# Mutations in a minibinder against the molecular chaperone Tir

Target, the molecular chaperone Tir from Desulfovibrio: MTTQELLEIIQRHNIQAEADKDGDIHFTHEDISMTLLHDDDDPNYISLGAGFEDIDEELHEACYALAAALSQTYKVGKVIVYDDDEGFALRFSVEALVSPEIFDRDLPRYLDIVTEMIADFFDTAAGEDGE

Starting binder, an 84-residue minibinder: SPHLLVILVILRFQNMGSLKKVAKDFEDVHNEIEKMYENGEITEEQRQEKLRKVLAIYREVMKEFKENGKVDEEATLKKLLAVL

A model of the two together, with the target as the first chain:
């Protein structure tokens, strides 16, 4: 499945989306900047998600612990910490092997999984002492 | 700790495109509370109480955003300033 086919499917769901030069698709969903990562050399594989960057050092340990815990809870969802010389970032994604028909059918579900993982992350981090 | 939780919720708002002003207002009030504590104007207990009020406002904002798709920024700022 090509980037253009993925883009057309997303647009049929009334989502304003744009592909970049690398074949990745960008859009906003529920006020969250989303990126669908796609590679023409692995055309049925997608990674649909959202990232958080420039995370305060005081939160880094909590991010590692919560990312590991949440990744154990979701079947196709991932929460990954990227901790390197360029900075500390966190990405929430759905990773899938798709056909055009599966992607069209399941796109709303993929978006819901990503938003639910983000909500769970922040609710868990904030929520045990939130009373 | 309420301090870490406020930093976390500011991060969430900064990554929501329509809530950037709300993020800035939360950050400004958080910074003022920390400054009041560093200057000895409030006790640790008073600092924690103020930060818990900020977190309560965060929960109201998230509920309003979930229900309405938007947030009343002026009302939110008034609530935040009342914490100080």
């Amino acid at each position: 499945m090509t980037t253009q086919e993925l883009l057309e499917i997303i647009q049929r769901h009334n989502i304003q989306a744009e592909a970049d030069k690398d074949g990745d698709i960008h859009f906003t969903h529920e006020d969250i900047s989303m990126t669908l990562l796609h590679d023409d050399d692995d055309p049925n594989y997608i990674s649909l998600g959202a990232g958080f960057e420039d995370i305060d050092e005081e939160l880094h340990e909590a991010c590692y612990a919560l990312a590991a815990a949440l990744s154990q809870t979701y079947k196709v969802g991932k929460v990954i910490v990227y901790d390197d010389d360029e900075g500390f970032a966190l990405r929430f994604s759905v990773e899938a092997l798709v056909s055009p028909e599966i992607f069209d059918r399941d796109l709303p579900r993929y978006l819901d999984i990503v938003t639910e993982m983000i909500a769970d992350f922040f609710d868990t981090a904030a929520g045990e002492d939130g009373e | 700790s309420p301090h870490l939780l406020v930093i976390l919720v500011i991060l969430r708002f900064q990554n929501m495109g329509s809530l950037k002003k709300v993020a800035k207002d939360f950050e400004d009030v958080h910074n003022e509370i920390e400054k009041m504590y560093e200057n000895g104007e409030i006790t640790e207990e008073q600092r924690q109480e103020k930060l818990r009020k900020v977190l309560a406002i965060y929960r109201e904002v998230m509920k309003e955003f979930k229900e309405n798709g938007k947030v009343d920024e002026e009302a939110t700022l008034k609530k935040l300033l009342a914490v100080l």

The site on Tir includes two helical stretches, one bearing E58 and L59 and the other F122, D123, A125 and A126. A strand supplies F52, and loops supply D31, I55 and D56. The binder meets this nonpolar and acidic surface with helix 1, the following loop and helix 3. All structures and binding outcomes here are computed predictions, not measurements.

## Step 1: F65R

Binder F65, in helix 3, rests against target D31. With F65R applied, predicted binding is maintained, and the starting design remains the running best. The arginine hydrogen-bonds to the backbone of target E30, apparently an even trade for the lost packing.

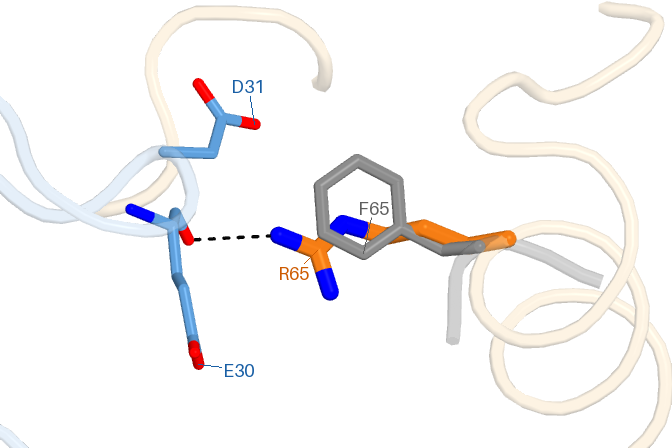
F65R beside target E30 and D31, with the old side chain gray, the new one orange and target residues blue. Dashes in these pictures mark polar contacts in a single prediction; only those that persist from model to model count as bonds in the text.

## Step 2: L11E

Binder L11, in helix 1, contacts target I55. The L11E variant is predicted to bind worse and is dropped. It yields no reliable bound arrangement to inspect, but a carboxylate probably suits neither the nonpolar I55 nor the acidic surroundings.

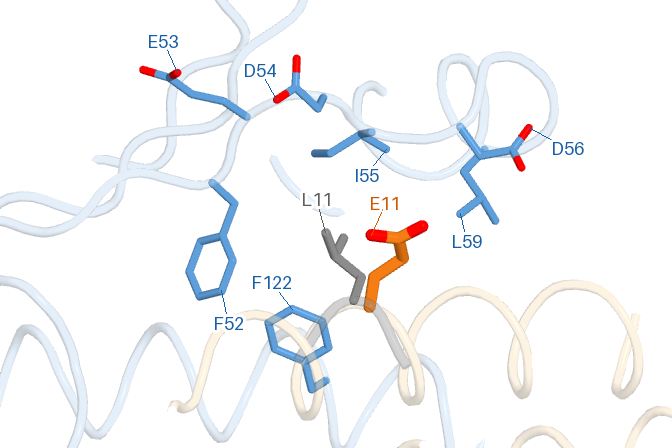
L11E with target F52, I55, D56, L59 and F122.

## Step 3: L5A

Binder L5, in helix 1, lies against target A125 and A126. Judged against the running best, the L5A variant's modelled hold is far firmer, and the mutation is kept. Alanine only grazes those two residues, while binder Y58 gains a hydrogen bond to target D123. The leucine may have crowded the target helix and prevented a closer fit.

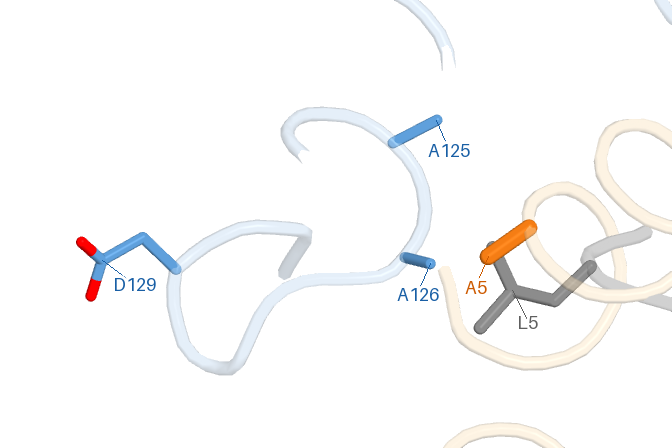
L5A with target A125, A126 and D129.

## Step 4: L11W

Binder L11 now touches both F52 and I55 of the target. L11W appears to leave predicted affinity lower, so leucine stays. Tryptophan also reaches target E53, C63, L90 and F122 and hydrogen-bonds to the E53 backbone, but the bonds from binder H3 to target E58 and binder Y58 to target D123 disappear. Accommodating the large ring probably disturbs the rest of the interface.

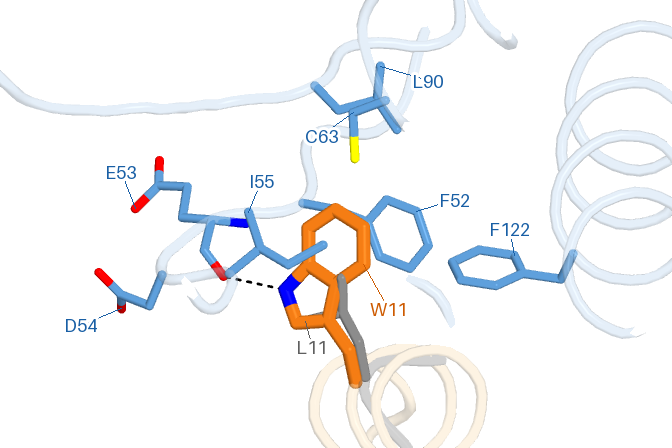
L11W with target F52, E53, I55, C63, L90 and F122.

## Step 5: R59F

Binder R59, in helix 3, hydrogen-bonds to the backbone of target A126. With R59F applied, binding is expected to be enhanced, and the mutation joins L5A in the running best. The ring lies over target D123, A126 and G127, while binder L11 gains contact with target F122 and binder R12 with target A119. Alanine and glycine likely leave a flat patch that suits an aromatic face.

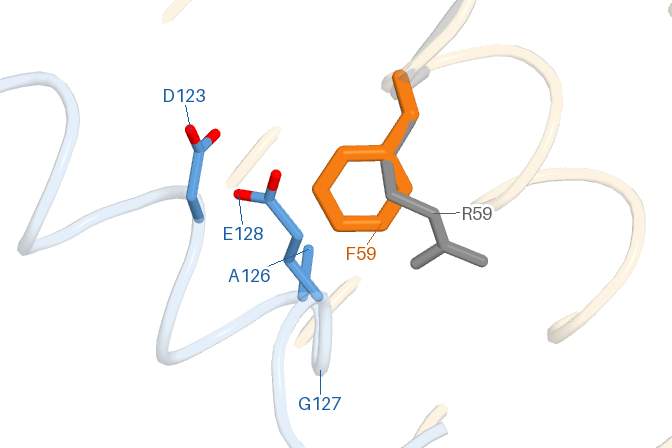
R59F with target D123, A126, G127 and E128.

## Step 6: F59N

Binder F59 covers target D123, A126 and G127. The F59N variant is predicted to bind far worse, so phenylalanine is retained. Asparagine makes only glancing contact with A126, and binder L11 loses target F122. A short polar side chain seems unable to cover this patch.

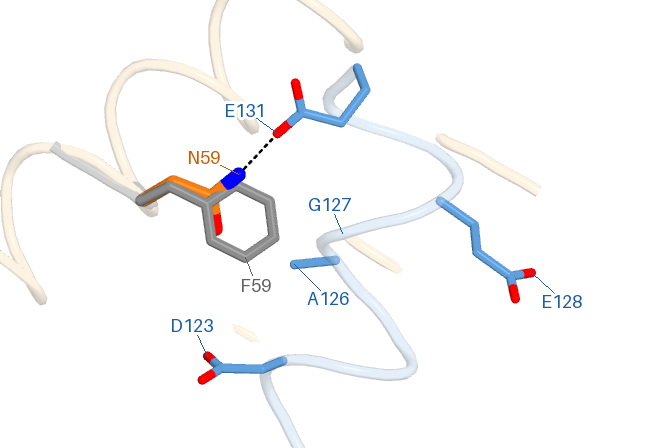
F59N with target D123, A126 and G127.

## Step 7: R12A

Binder R12, in helix 1, runs along target A119 and F122 and forms a salt bridge with D123. Relative to the running best, the R12A variant's computed hold is far looser, and arginine stays. Alanine retains only F122, and a new contact between binder Y58 and that residue does not compensate. The cost probably reflects lost packing, the lost salt bridge, or both.

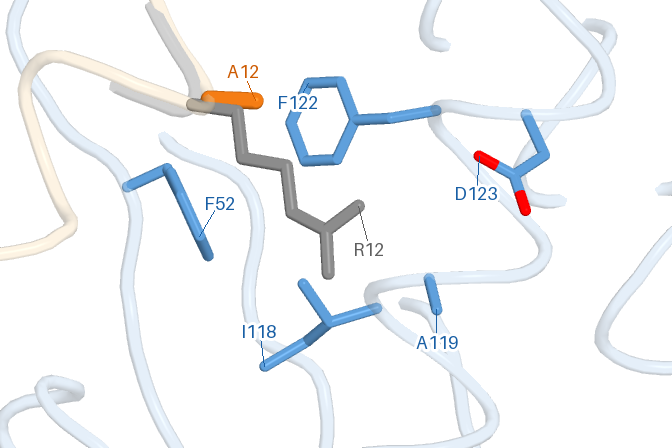
R12A with target A119, F122 and D123.

## Step 8: H3Y

Binder H3, near the start of helix 1, only brushes target E58 at this stage. H3Y seems to leave predicted affinity where it was and is not adopted. Tyrosine both leans on E58 and hydrogen-bonds to it, which suggests that extra contact here is worth little.

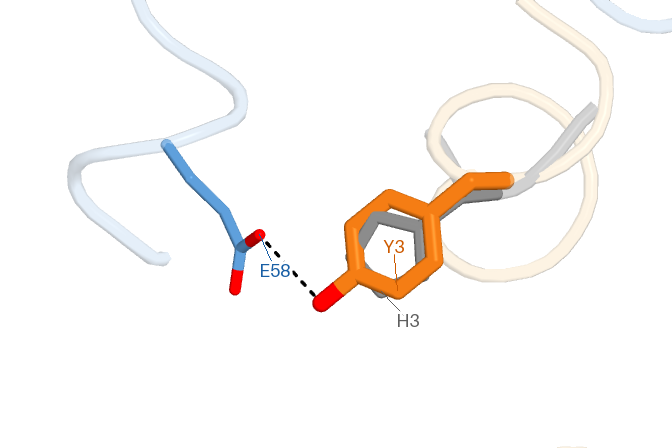
H3Y with target E58.

## Step 9: L4V and I7K

Binder L4 and I7, a turn apart in helix 1, both contact target E58 and L59. With L4V and I7K applied, predicted binding is enhanced, and both are carried forward. V4 sits lightly against target E58, L59 and A62, while K7 keeps the L59 contact and forms salt bridges with target D56 and E58. Reduced crowding or better charge matching could contribute, but this step cannot separate the two mutations.

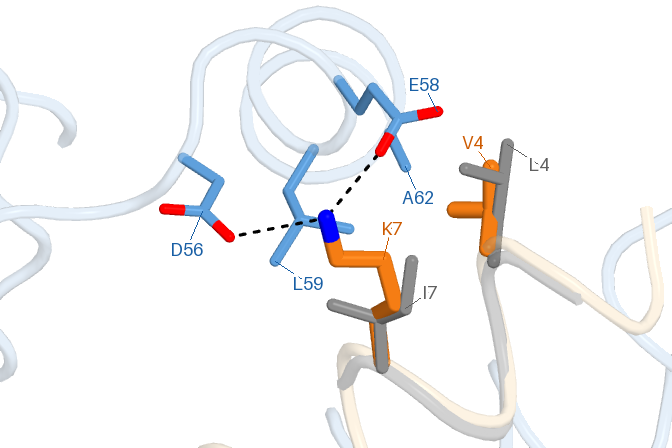
L4V and I7K with target D56, E58, L59 and A62.

## Step 10: L8V

Binder L8, in helix 1, sits among target L59, F122 and A125. The L8V variant is modelled as binding worse and is set aside. Valine touches the same residues, and contacts appear from binder S1 and A5 to target D129 and from binder R52 to target G130. The contacts alone do not explain the decline; valine may fill the space less well, and its branching is less favorable in a helix.

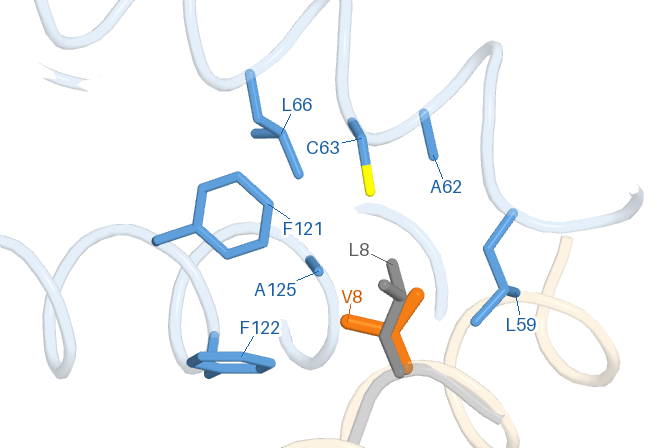
L8V with target L59, A62, F121, F122 and A125.

## Step 11: K7A

Binder K7 pairs with target D56 and E58 and touches L59. Compared with the running best, the K7A variant's predicted hold is neither firmer nor looser, and lysine stays. Alanine keeps only the L59 contact. The salt bridges therefore look dispensable, and the gain in step 9 may owe more to L4V or to removing the isoleucine.

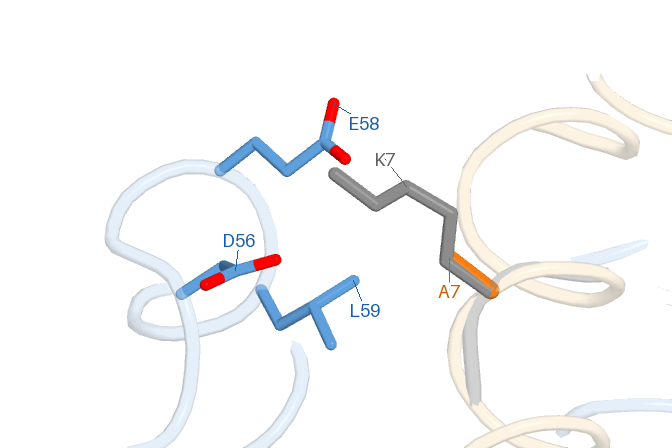
K7A with target D56, E58 and L59.

## Step 12: S18K

Binder S18, in the loop, hydrogen-bonds to target D31 through both backbone and side chain. S18K appears to leave computed affinity about unchanged and is not kept. Lysine preserves the backbone bond and lies against D31, while binder G17 loses its backbone-to-backbone bond to that residue. The new packing may offset the lost bonds.

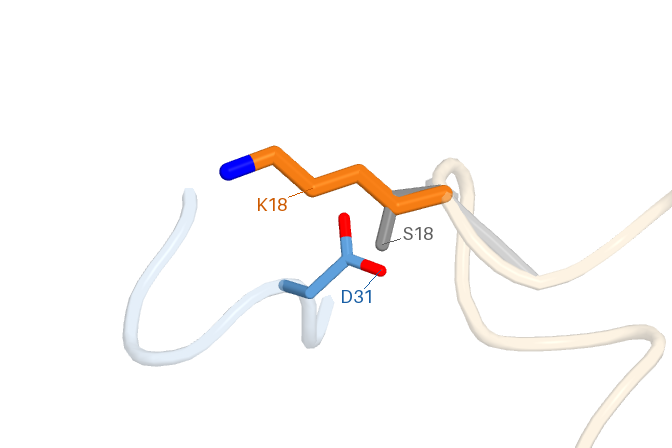
S18K with target D31.

## Step 13: Y58W

Binder Y58, in helix 3, contacts target F122, D123 and A126 and hydrogen-bonds to D123. With Y58W applied, predicted binding is greatly reduced, so tyrosine stays. Tryptophan touches the same residues without the hydrogen bond. Binder L8 loses target F122, and binder R12 gains target I118 but loses A119 and its D123 salt bridge. The larger ring likely displaces its neighbors.

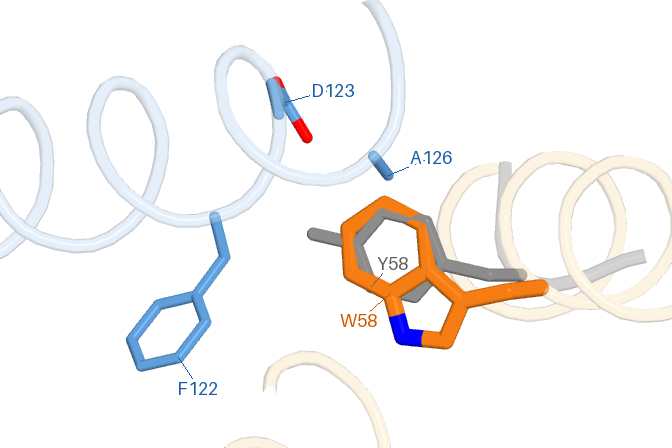
Y58W with target F122, D123 and A126.

## Step 14: R52K

Binder R52, in helix 3, has no consistent contact with the target. The R52K variant is predicted to bind about the same and is not adopted. Lysine touches target G130, and binder S1 and A5 reach target D129. These contacts near the end of the target chain seem to add little.

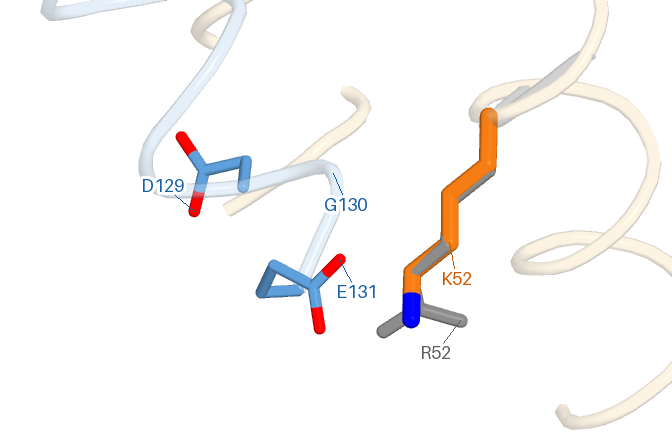
R52K with target D129, G130 and E131.

## Step 15: H3N

In the running best, binder H3 hydrogen-bonds to target E58. Against that design, the H3N variant's modelled hold is about equally firm, and histidine stays. Asparagine makes no lasting target contact, while binder K7 loses its salt bridge to target D56 and settles against E58. As with H3Y, position 3 appears tolerant.

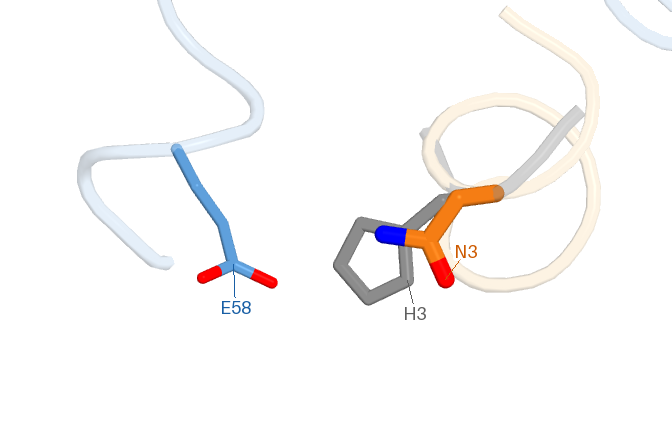
H3N with target E58.

## Step 16: R12Y and Q14K

Binder R12 contacts target A119 and F122 and pairs with D123, whereas Q14, also in helix 1, has no regular target partner. Together, R12Y and Q14K seem to leave predicted affinity where it was, and neither is kept. Y12 lies against target F52, I118 and F122, and K14 remains unengaged. Binder V4 gains target L59, while binder L11 loses target F52. Aromatic packing may replace the arginine's contribution in a way alanine cannot.

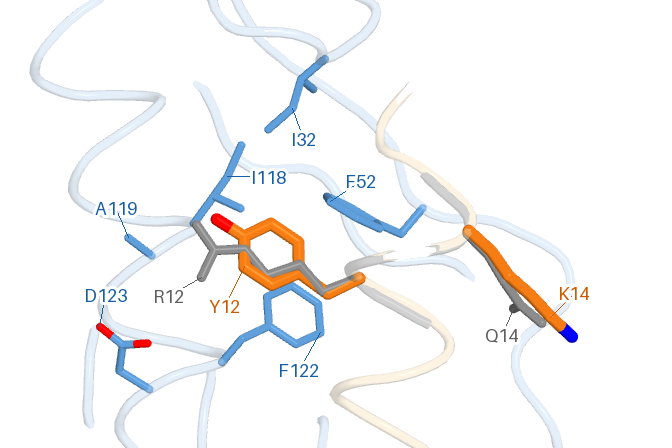
R12Y and Q14K with target F52, I118, A119, F122 and D123.

## Step 17: R12Y and S18H

Binder R12 again starts against target A119, F122 and D123, and binder S18 is bonded to target D31. With R12Y and S18H applied, binding is expected to be maintained, and the running best is unchanged. Y12 again meets target F52, I118 and F122, while H18 keeps both kinds of hydrogen bond to D31 and adds packing. Binder V4 gains target L59, and binder L55 gains target G130. Tyrosine again looks acceptable at position 12, although it is never tested alone.

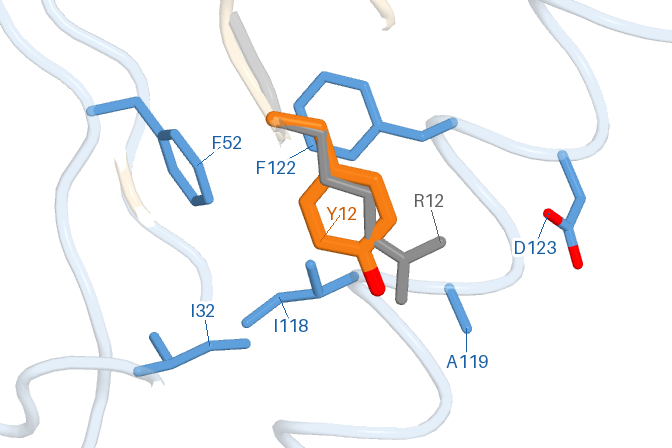
R12Y with target F52, I118, A119, F122 and D123.

## The design with L4V, L5A, I7K and R59F

The best design overall comes from step 9. It is predicted to bind far better than the start, and its interface is modelled with confidence.

Final binder: SPHVAVKLVILRFQNMGSLKKVAKDFEDVHNEIEKMYENGEITEEQRQEKLRKVLAIYFEVMKEFKENGKVDEEATLKKLLAVL

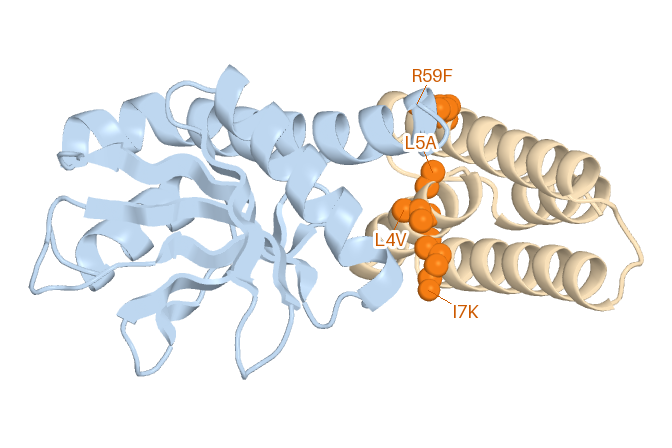
The final complex, with the target pale blue, the binder pale orange and side chains that differ from the start as orange spheres.

## What this target wants from a binder

The predictions favor a closely fitted, largely nonpolar interface. In binder helix 1, leucines at positions 8 and 11 cover target F52, I55, L59, F122 and A125. Position 12 needs a substantial side chain against target F122: arginine serves, and tyrosine apparently does too. Position 5 favors alanine over leucine opposite target A125 and A126, and V4 with K7 is favored as a pair.

In binder helix 3, the predictions favor tyrosine at 58, bonded to target D123, and phenylalanine at 59, lying over target A126 and G127. The binder loop at G17 and S18 holds target D31 largely through backbone bonds.

Binder positions 3, 7, 18, 52 and 65 tolerate the alternatives tried, and added positive charge alone brings no evident predicted gain despite the acidic surface. The changes to avoid are shortening L8, placing an acid or a bulky ring at 11, truncating R12, enlarging Y58 and putting a small polar residue at 59.